Client: My target is a cation transporter from Salicibibacter, possibly just one domain of it: MKKIVFEIHPLTCVGCAKKIEDRFYEQSGILAINVYGQLGKILVRYDGSEINIEQLETILAELDYPIISKTTA

The starting design is a 76-residue minibinder: NRNRRERLKRAKILELDKALFYLQEAARRGASPRTIRRIISYIERLAREIVKEDDDDREIARDVRRLVRRYARLLQ

Computed backbone of the complex, before any changes:
């Protein structure tokens, strides 16, 4: 199990967090995701043998959420 | 029960987001300092509850304090 925290610009709508969650859960290997929309923080727990950081970054890019920073554990 | 705990945590995170959004709206509308402080207190409690359940989220409490402090300062 691996963990990563992405920083994005704060979300402007309350329902946008669910859109992000749903898109991440479409991928195999996502164990848990916590989206703190108003803080602009997304915490992801994932199986590194099924999905990698580049694929996680691609999900956010496809949703038009540019990544300000990332922190691995 | 990990899935249940994760669903409950996600519900609290959603409530935190709603409260933060409500704080912004109240501040923009010129709500009283007493009202703003009540919303901030509620937000800080939610953040503490989230962090209590999962140490991985302890940075969130710091981030919440930083954000709400901005609003408290602007409306004094």
């Amino acid at each position: 199990m691996k963990k990563i925290v992405f920083e994005i610009h704060p979300l402007t709508c309350v329902g946008c967090a669910k859109k992000i969650e749903d898109r991440f859960y479409e991928q195999s290997g996502i164990l848990a995701i916590n989206v703190y929309g108003q803080l602009g923080k997304i915490l992801v727990r994932y199986d590194g043998s099924e999905i990698n950081i580049e694929q996680l970054e691609t999900i956010l890019a496809e949703l038009d959420y540019p990544i300000i920073s990332k922190t691995t554990a | 029960n990990r899935n249940r705990r994760e669903r409950l945590k996600r519900a609290k995170i959603l409530e935190l987001d709603k409260a933060l959004f409500y704080l912004q709206e109240a501040a923009r509308r010129g709500a009283s300092p007493r009202t703003i402080r009540r919303i901030i207190s509620y937000i800080e409690r939610l953040a503490r509850e989230i962090v209590k359940e999962d140490d991985d989220d302890r940075e969130i409490a710091r981030d919440v304090r930083r954000l709400v402090r901005r609003y408290a300062r602007l409306l004094q």

How does it sit on the target?

Consultant: The structures and binding outcomes here are all computational estimates, and none has been measured. The binder's helices gather around target Y36 and L39. Binder I13, L16, I50 and I60 surround Y36, while L20, I60, D63 and V64 lie against L39. Binder D17 hydrogen-bonds to the backbone of target G37 and Q38, and the binder's acidic E6, D54, D56 and D63 face a basic patch formed by target K3, K41 and R45.

Client: Each variant edits the best binder so far, the incumbent. What comes of D17G with F21Q?

Consultant: The pair is predicted to be neutral, so the starting design stays. In helix 1, glycine gives up the aspartate's hydrogen bonds to target G37 and Q38, and position 21 only grazes the target before and after. Those bonds may bring little net gain, since burying a carboxylate costs it its water.

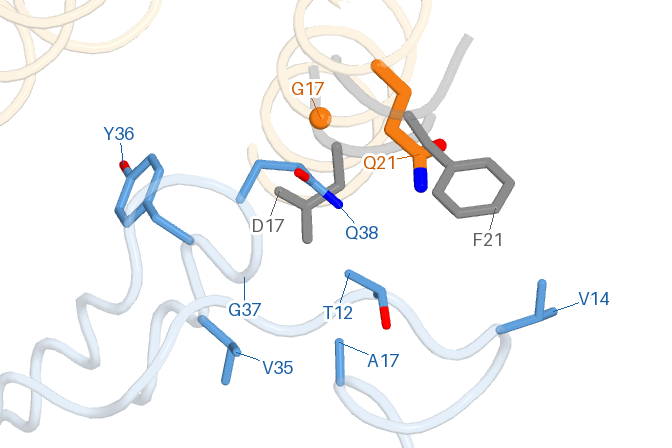
D17G and F21Q near target T12, G37 and Q38, with old side chains gray, new ones orange and target residues blue. Each close-up shows one of several predicted models, with close polar atoms joined by dashes; some don't hold up in repeat predictions, and the text doesn't count them.

Client: What about F21H with D57F?

Consultant: This variant scores above the start and becomes the incumbent. H21 rests against target Q38. In helix 3, F57 trades a hydrogen bond to target Y36 and contact with L43 for packing against Y36. An aromatic neighbor plausibly suits that tyrosine, but the whole pose shifts, and neither edit can take sole credit.

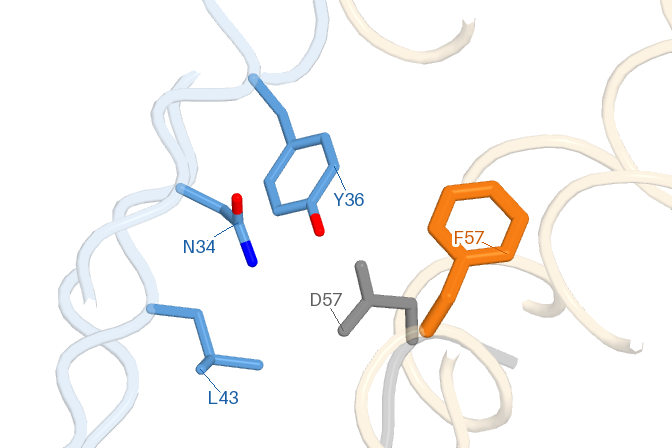
D57F beside target N34, Y36 and L43.

Client: And D17N with L20I?

Consultant: These are predicted to be advantageous, and both carry forward. N17 hydrogen-bonds to the backbone of target V35 instead of G37 and Q38, while I20 keeps the leucine's contacts with target Q38 and L39. Binder H21 also reaches target V14. Unlike aspartate, asparagine can donate a hydrogen bond through its side chain, which may suit this stretch of backbone.

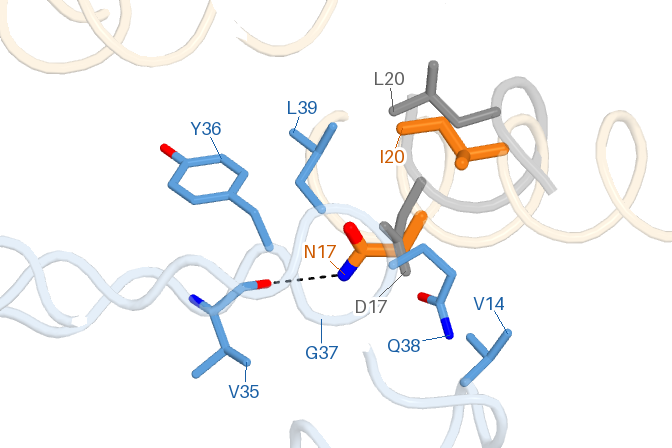
D17N and L20I with target V35, G37, Q38 and L39.

Client: How do D56A and L67A fare?

Consultant: They are predicted to be deleterious and are dropped. D56 forms salt bridges with target K3 and R45 and touches L43, while L67 leans on target L39. The alanines hardly reach the target, so lost charge pairing, lost packing or both could be responsible.

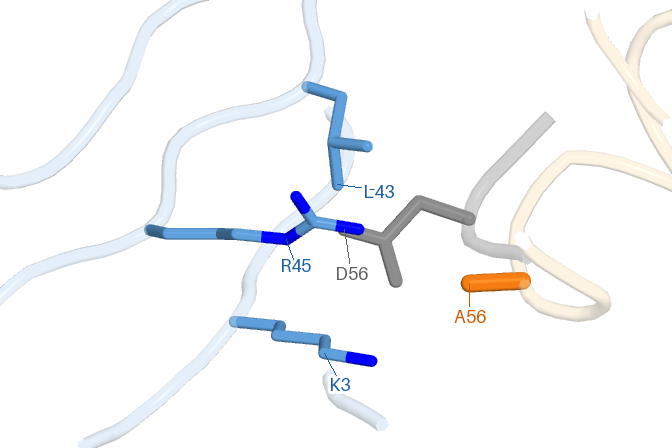
D56A facing target K3, L43 and R45.

Client: What happens with R10K and Y42E?

Consultant: Together they are predicted to stabilize the complex, giving a new incumbent. R10 has no lasting target contact, whereas K10 forms a salt bridge with target E21 and hydrogen-bonds to N34 and the I33 backbone. Position 42, in helix 2, stays off the interface. Lysine is thus the likelier contributor, though its effect is not isolated.

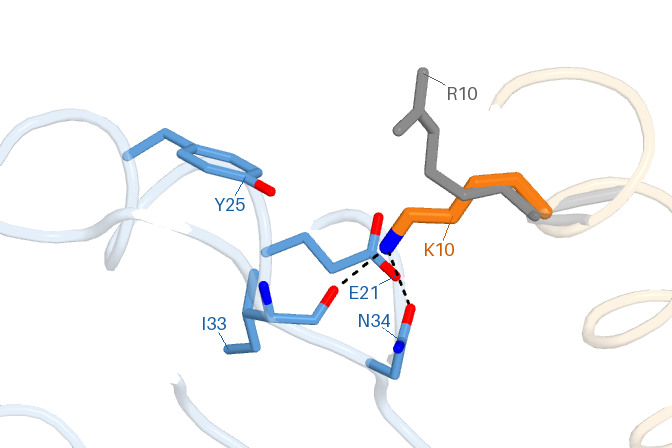
R10K among target E21, Y25, I33 and N34.

Client: What about I13V with L16A?

Consultant: That variant scores far below the incumbent and is set aside. I13 lies against target N34 and Y36, with L16 just brushing Y36. The variant cannot be placed reliably, so its contacts are unknown. Shortening both side chains may remove too much nonpolar cover from the tyrosine.

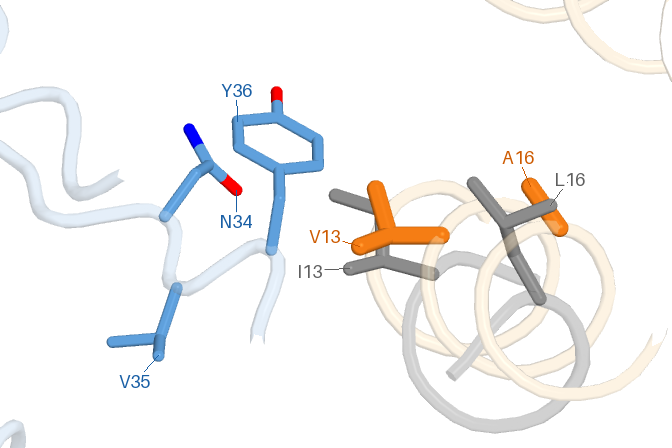
I13V and L16A near target N34, V35 and Y36.

Client: And D56W with F57V?

Consultant: The pair is predicted to be damaging, so the incumbent holds. W56 spreads over target K3, V5, L43 and V44 but forfeits the salt bridges to K3 and R45. V57 no longer reaches target Y36, and binder K10 loses its pairing with target E21. The added bulk apparently cannot repay those losses.

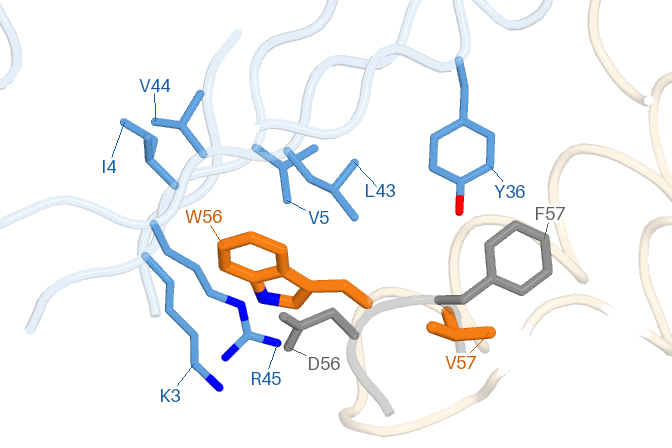
D56W and F57V with target K3, V5, Y36, L43 and R45.

Client: How does N17D with E59L compare?

Consultant: It scores about level with the incumbent and is not adopted. D17 returns from the backbone of target V35 to that of G37 and Q38. In helix 3, L59 exchanges a salt bridge with target K3 for packing against K3, V5, L43 and A73. Each edit could be harmless, or their effects could cancel.

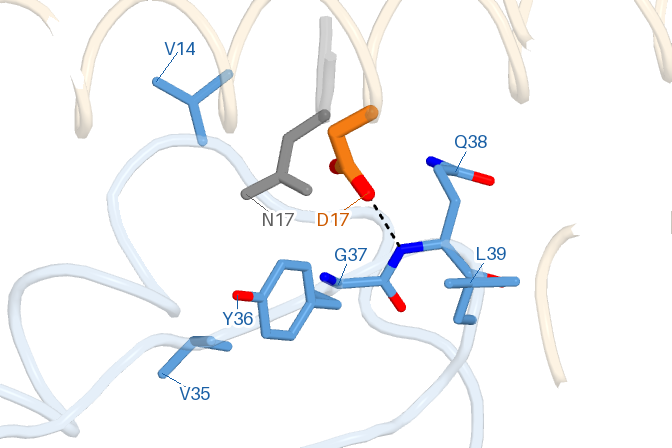
N17D beside target V35, G37 and Q38.

Client: What do I13E and D56Q do?

Consultant: They are predicted to destabilize the complex greatly, and neither is kept. E13 retains packing and hydrogen-bonds to target N34 and the V35 backbone, but brings a negative charge close to target E21. Q56 hydrogen-bonds to target K3, without the salt bridges to K3 and R45. Repulsion and lost attraction probably outweigh the new hydrogen bonds.

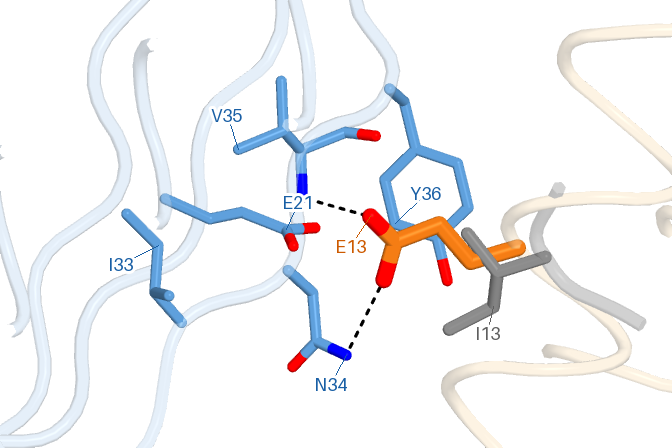
I13E near target E21, N34, V35 and Y36.

Client: And H21F with L67V?

Consultant: These are predicted to be tolerated, without displacing the incumbent. F21 keeps the histidine's contact with target V14 and adds Q38, while V67 still meets target L39. With the packing preserved, these positions seem to allow some latitude.

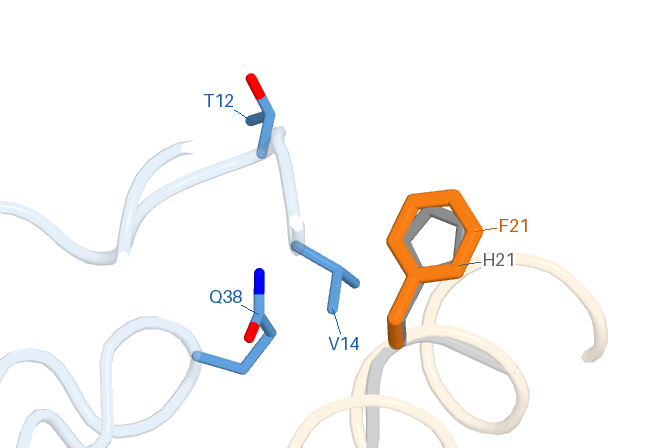
H21F with target T12, V14 and Q38.

Client: What about N17S with H21Y?

Consultant: This pair is predicted to be strongly deleterious and is discarded. The shorter S17 loses the hydrogen bond to the backbone of target V35 and only skims G37 and Q38. Y21 contacts target V14 and Q38, as phenylalanine does. The lost bond is a plausible cause, though a cost from the tyrosine's hydroxyl cannot be excluded.

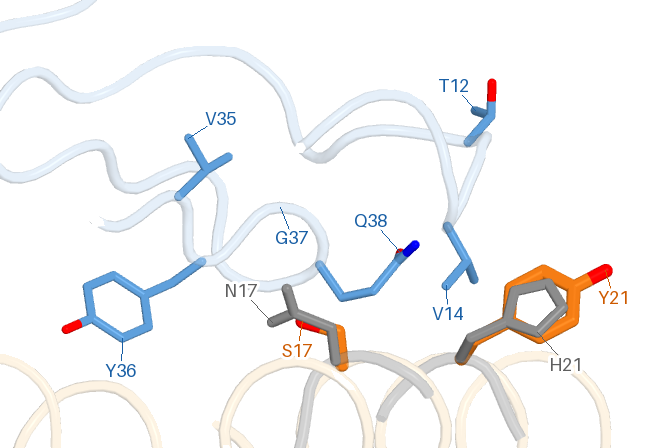
N17S and H21Y near target V14, V35, G37 and Q38.

Client: How do R2P and Q24R turn out?

Consultant: The predicted effect is neutral, so the incumbent remains. Position 2 makes no persistent target contact either way. Q24 only grazes target Q38, and R24 hydrogen-bonds to its backbone. A bond at the rim, competing with water, may be worth little.

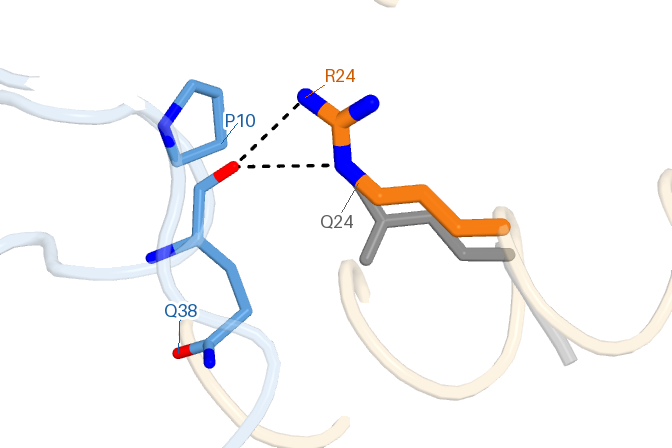
Q24R beside target P10 and Q38.

Client: And I20T with D54E?

Consultant: The variant scores far below the incumbent and goes no further. T20 keeps contact with target Q38 but loses L39. In the binder's loop, D54 lightly brushes target N34 and Y36, while the longer E54 reaches L43 and pairs with R45. Binder D56 meanwhile loses target L43. A polar group beside L39 or a disturbed loop might outweigh the new salt bridge.

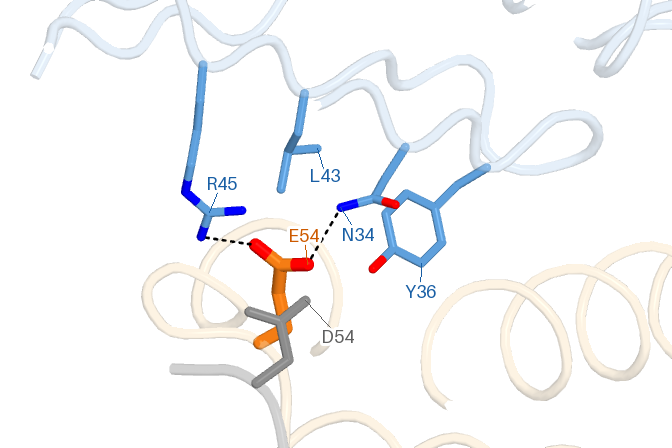
D54E among target N34, Y36, L43 and R45.

Client: What comes of I20A with E59Y?

Consultant: It is predicted to be tolerated, but is not carried forward. A20 also loses target L39, and Y59 swaps the salt bridge with target K3 for contact with A73. Unless the tyrosine compensates, losing that L39 contact is not enough to explain the previous variant's fall.

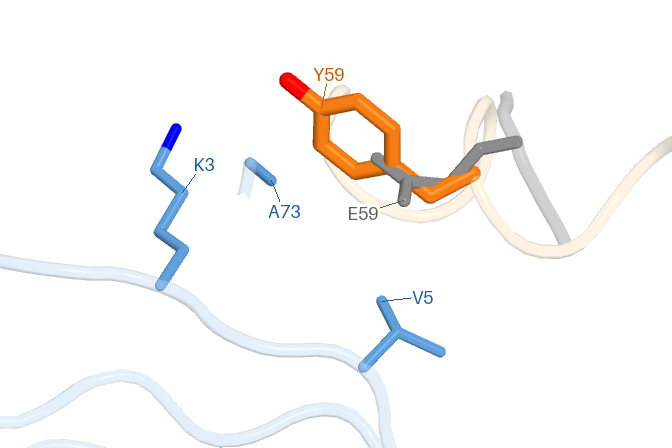
E59Y with target K3, V5 and A73.

Client: What about I20L with D54T?

Consultant: These are predicted to be severely damaging, so the incumbent stands. The local contacts don't explain it: L20 still meets target Q38 and L39, and T54 skims N34 and Y36 as before. Elsewhere, binder D56 loses its salt bridge to target K3, and binder F57 and L67 part from target Y36 and L39. Both variants replacing D54 fall steeply, suggesting that it helps position helix 3, although both also alter I20.

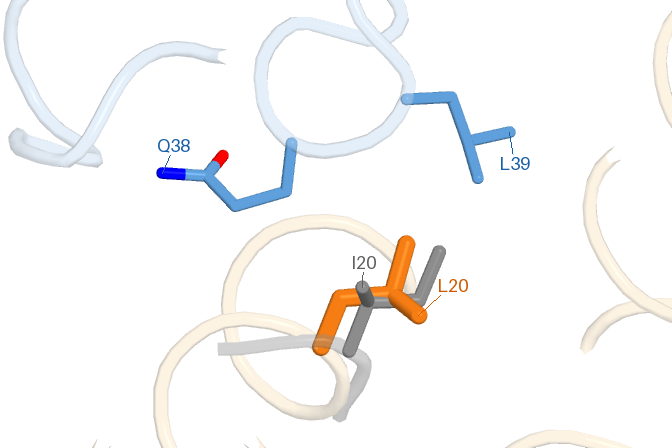
I20L next to target Q38 and L39.

Client: And K9L with D55G?

Consultant: The pair is predicted to be beneficial and makes the new incumbent. Neither old residue steadily contacts the target; L9 just brushes target N34, and G55 stays clear. Binder L16 and N17 now settle against target Y36, and N17 adds a hydrogen bond to the G37 backbone, though binder D63 and L67 leave target L39. The gain may be indirect, perhaps from glycine easing the turn into helix 3.

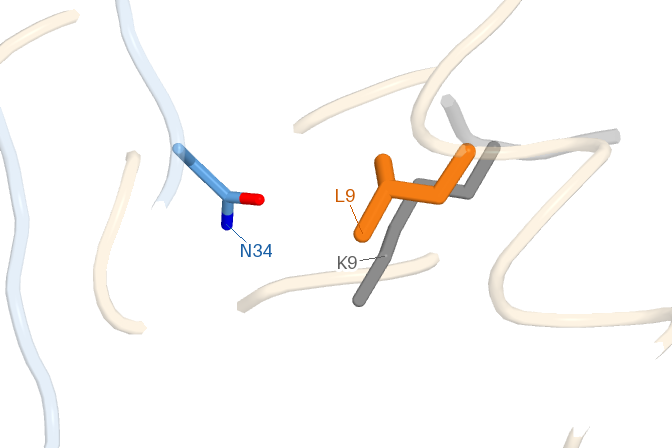
K9L near target N34.

Client: How does N17D with Q24K do?

Consultant: It scores below the incumbent and is dropped. D17 bonds to the backbone of target G37 and Q38 but gives up V35 and the contact with Y36. Binder L16 and H21 lose target Y36 and V14, respectively. K24 turns a glancing contact with target Q38 into hydrogen bonding, apparently too little to compensate.

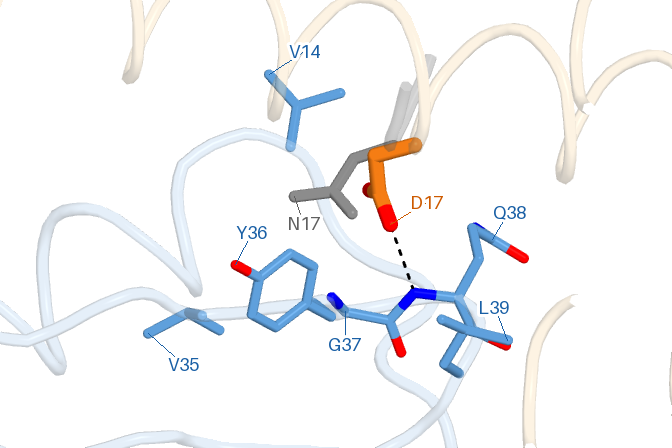
N17D with target V35, Y36, G37 and Q38.

Client: What about I50F with I60K?

Consultant: They are predicted to destabilize the complex severely, and neither is retained. I50, in helix 2, touches target Y36, while I60, in helix 3, nestles among target V5, Y36 and K41. No dependable arrangement emerges for the variant. Phenylalanine might crowd the tyrosine, and lysine might bury a positive charge beside K41.

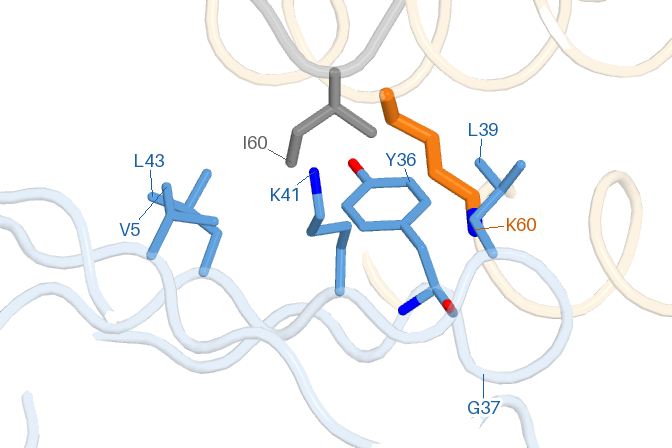
I60K, with the variant laid onto the incumbent's pose, near target V5, Y36 and K41.

Client: And N3L with N17D?

Consultant: This is predicted to be deleterious, leaving the incumbent in place. Binder position 3 stays off the interface. D17 again favors target G37 and Q38 over V35 and Y36, and binder L16 and H21 again lose their packing. The repetition suggests that asparagine suits this design better, although N17D is tolerated alongside E59L in an earlier incumbent.

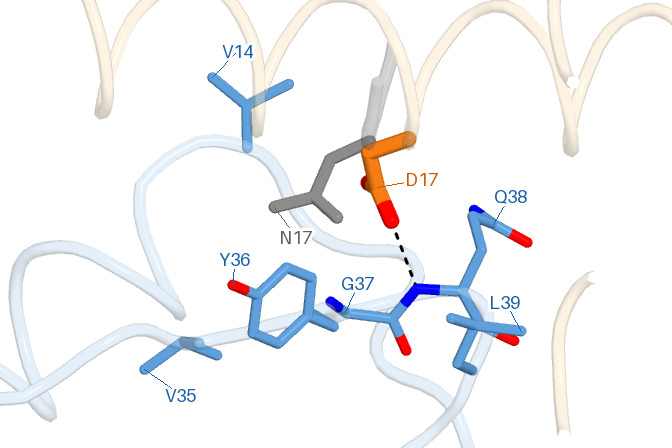
N17D near target V14, V35, Y36, G37 and Q38.

Client: Which design is best overall?

Consultant: The variant that adds K9L and D55G, which scores far above the start and has a confidently predicted interface. It also carries R10K, D17N, L20I, F21H, Y42E and D57F.

Its sequence is: NRNRRERLLKAKILELNKAIHYLQEAARRGASPRTIRRIISEIERLAREIVKEDGDFREIARDVRRLVRRYARLLQ

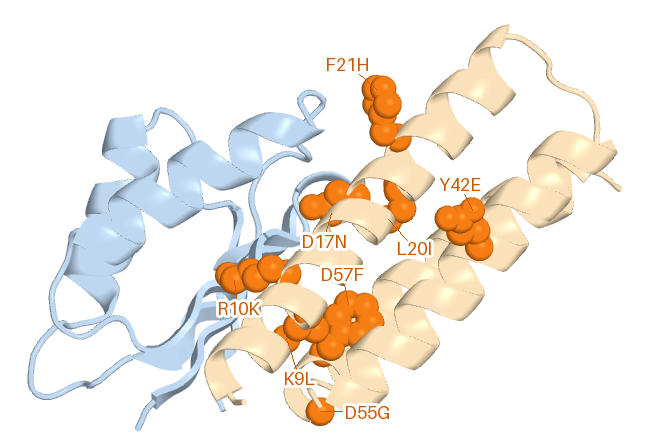
The final complex, with the target pale blue, the binder pale orange and side chains that differ from the start as orange spheres.

Client: So what does this target want from a binder?

Consultant: The predictions favor a close-fitting nonpolar cradle for target Y36, built from binder I13, L16, I50, F57 and I60, with I20 and V64 covering target L39 and a ring at position 21 against target V14. Around that core they favor specific polar partners: asparagine at 17 for the backbone of target V35 and G37, lysine at 10 for target E21, I33 and N34, and aspartates at 54 and 56 facing target R45, with D56 also reaching K3. Binder D63 pairs with target K41, though no variant tests it.

They disfavor shrinking, crowding or charging the cradle, replacing either of those aspartates at 54 and 56, and giving up the asparagine. Binder position 59 looks more forgiving, and extra hydrogen bonds from position 24 bring no evident gain. Because the edits come in pairs, each preference for a single position remains an inference.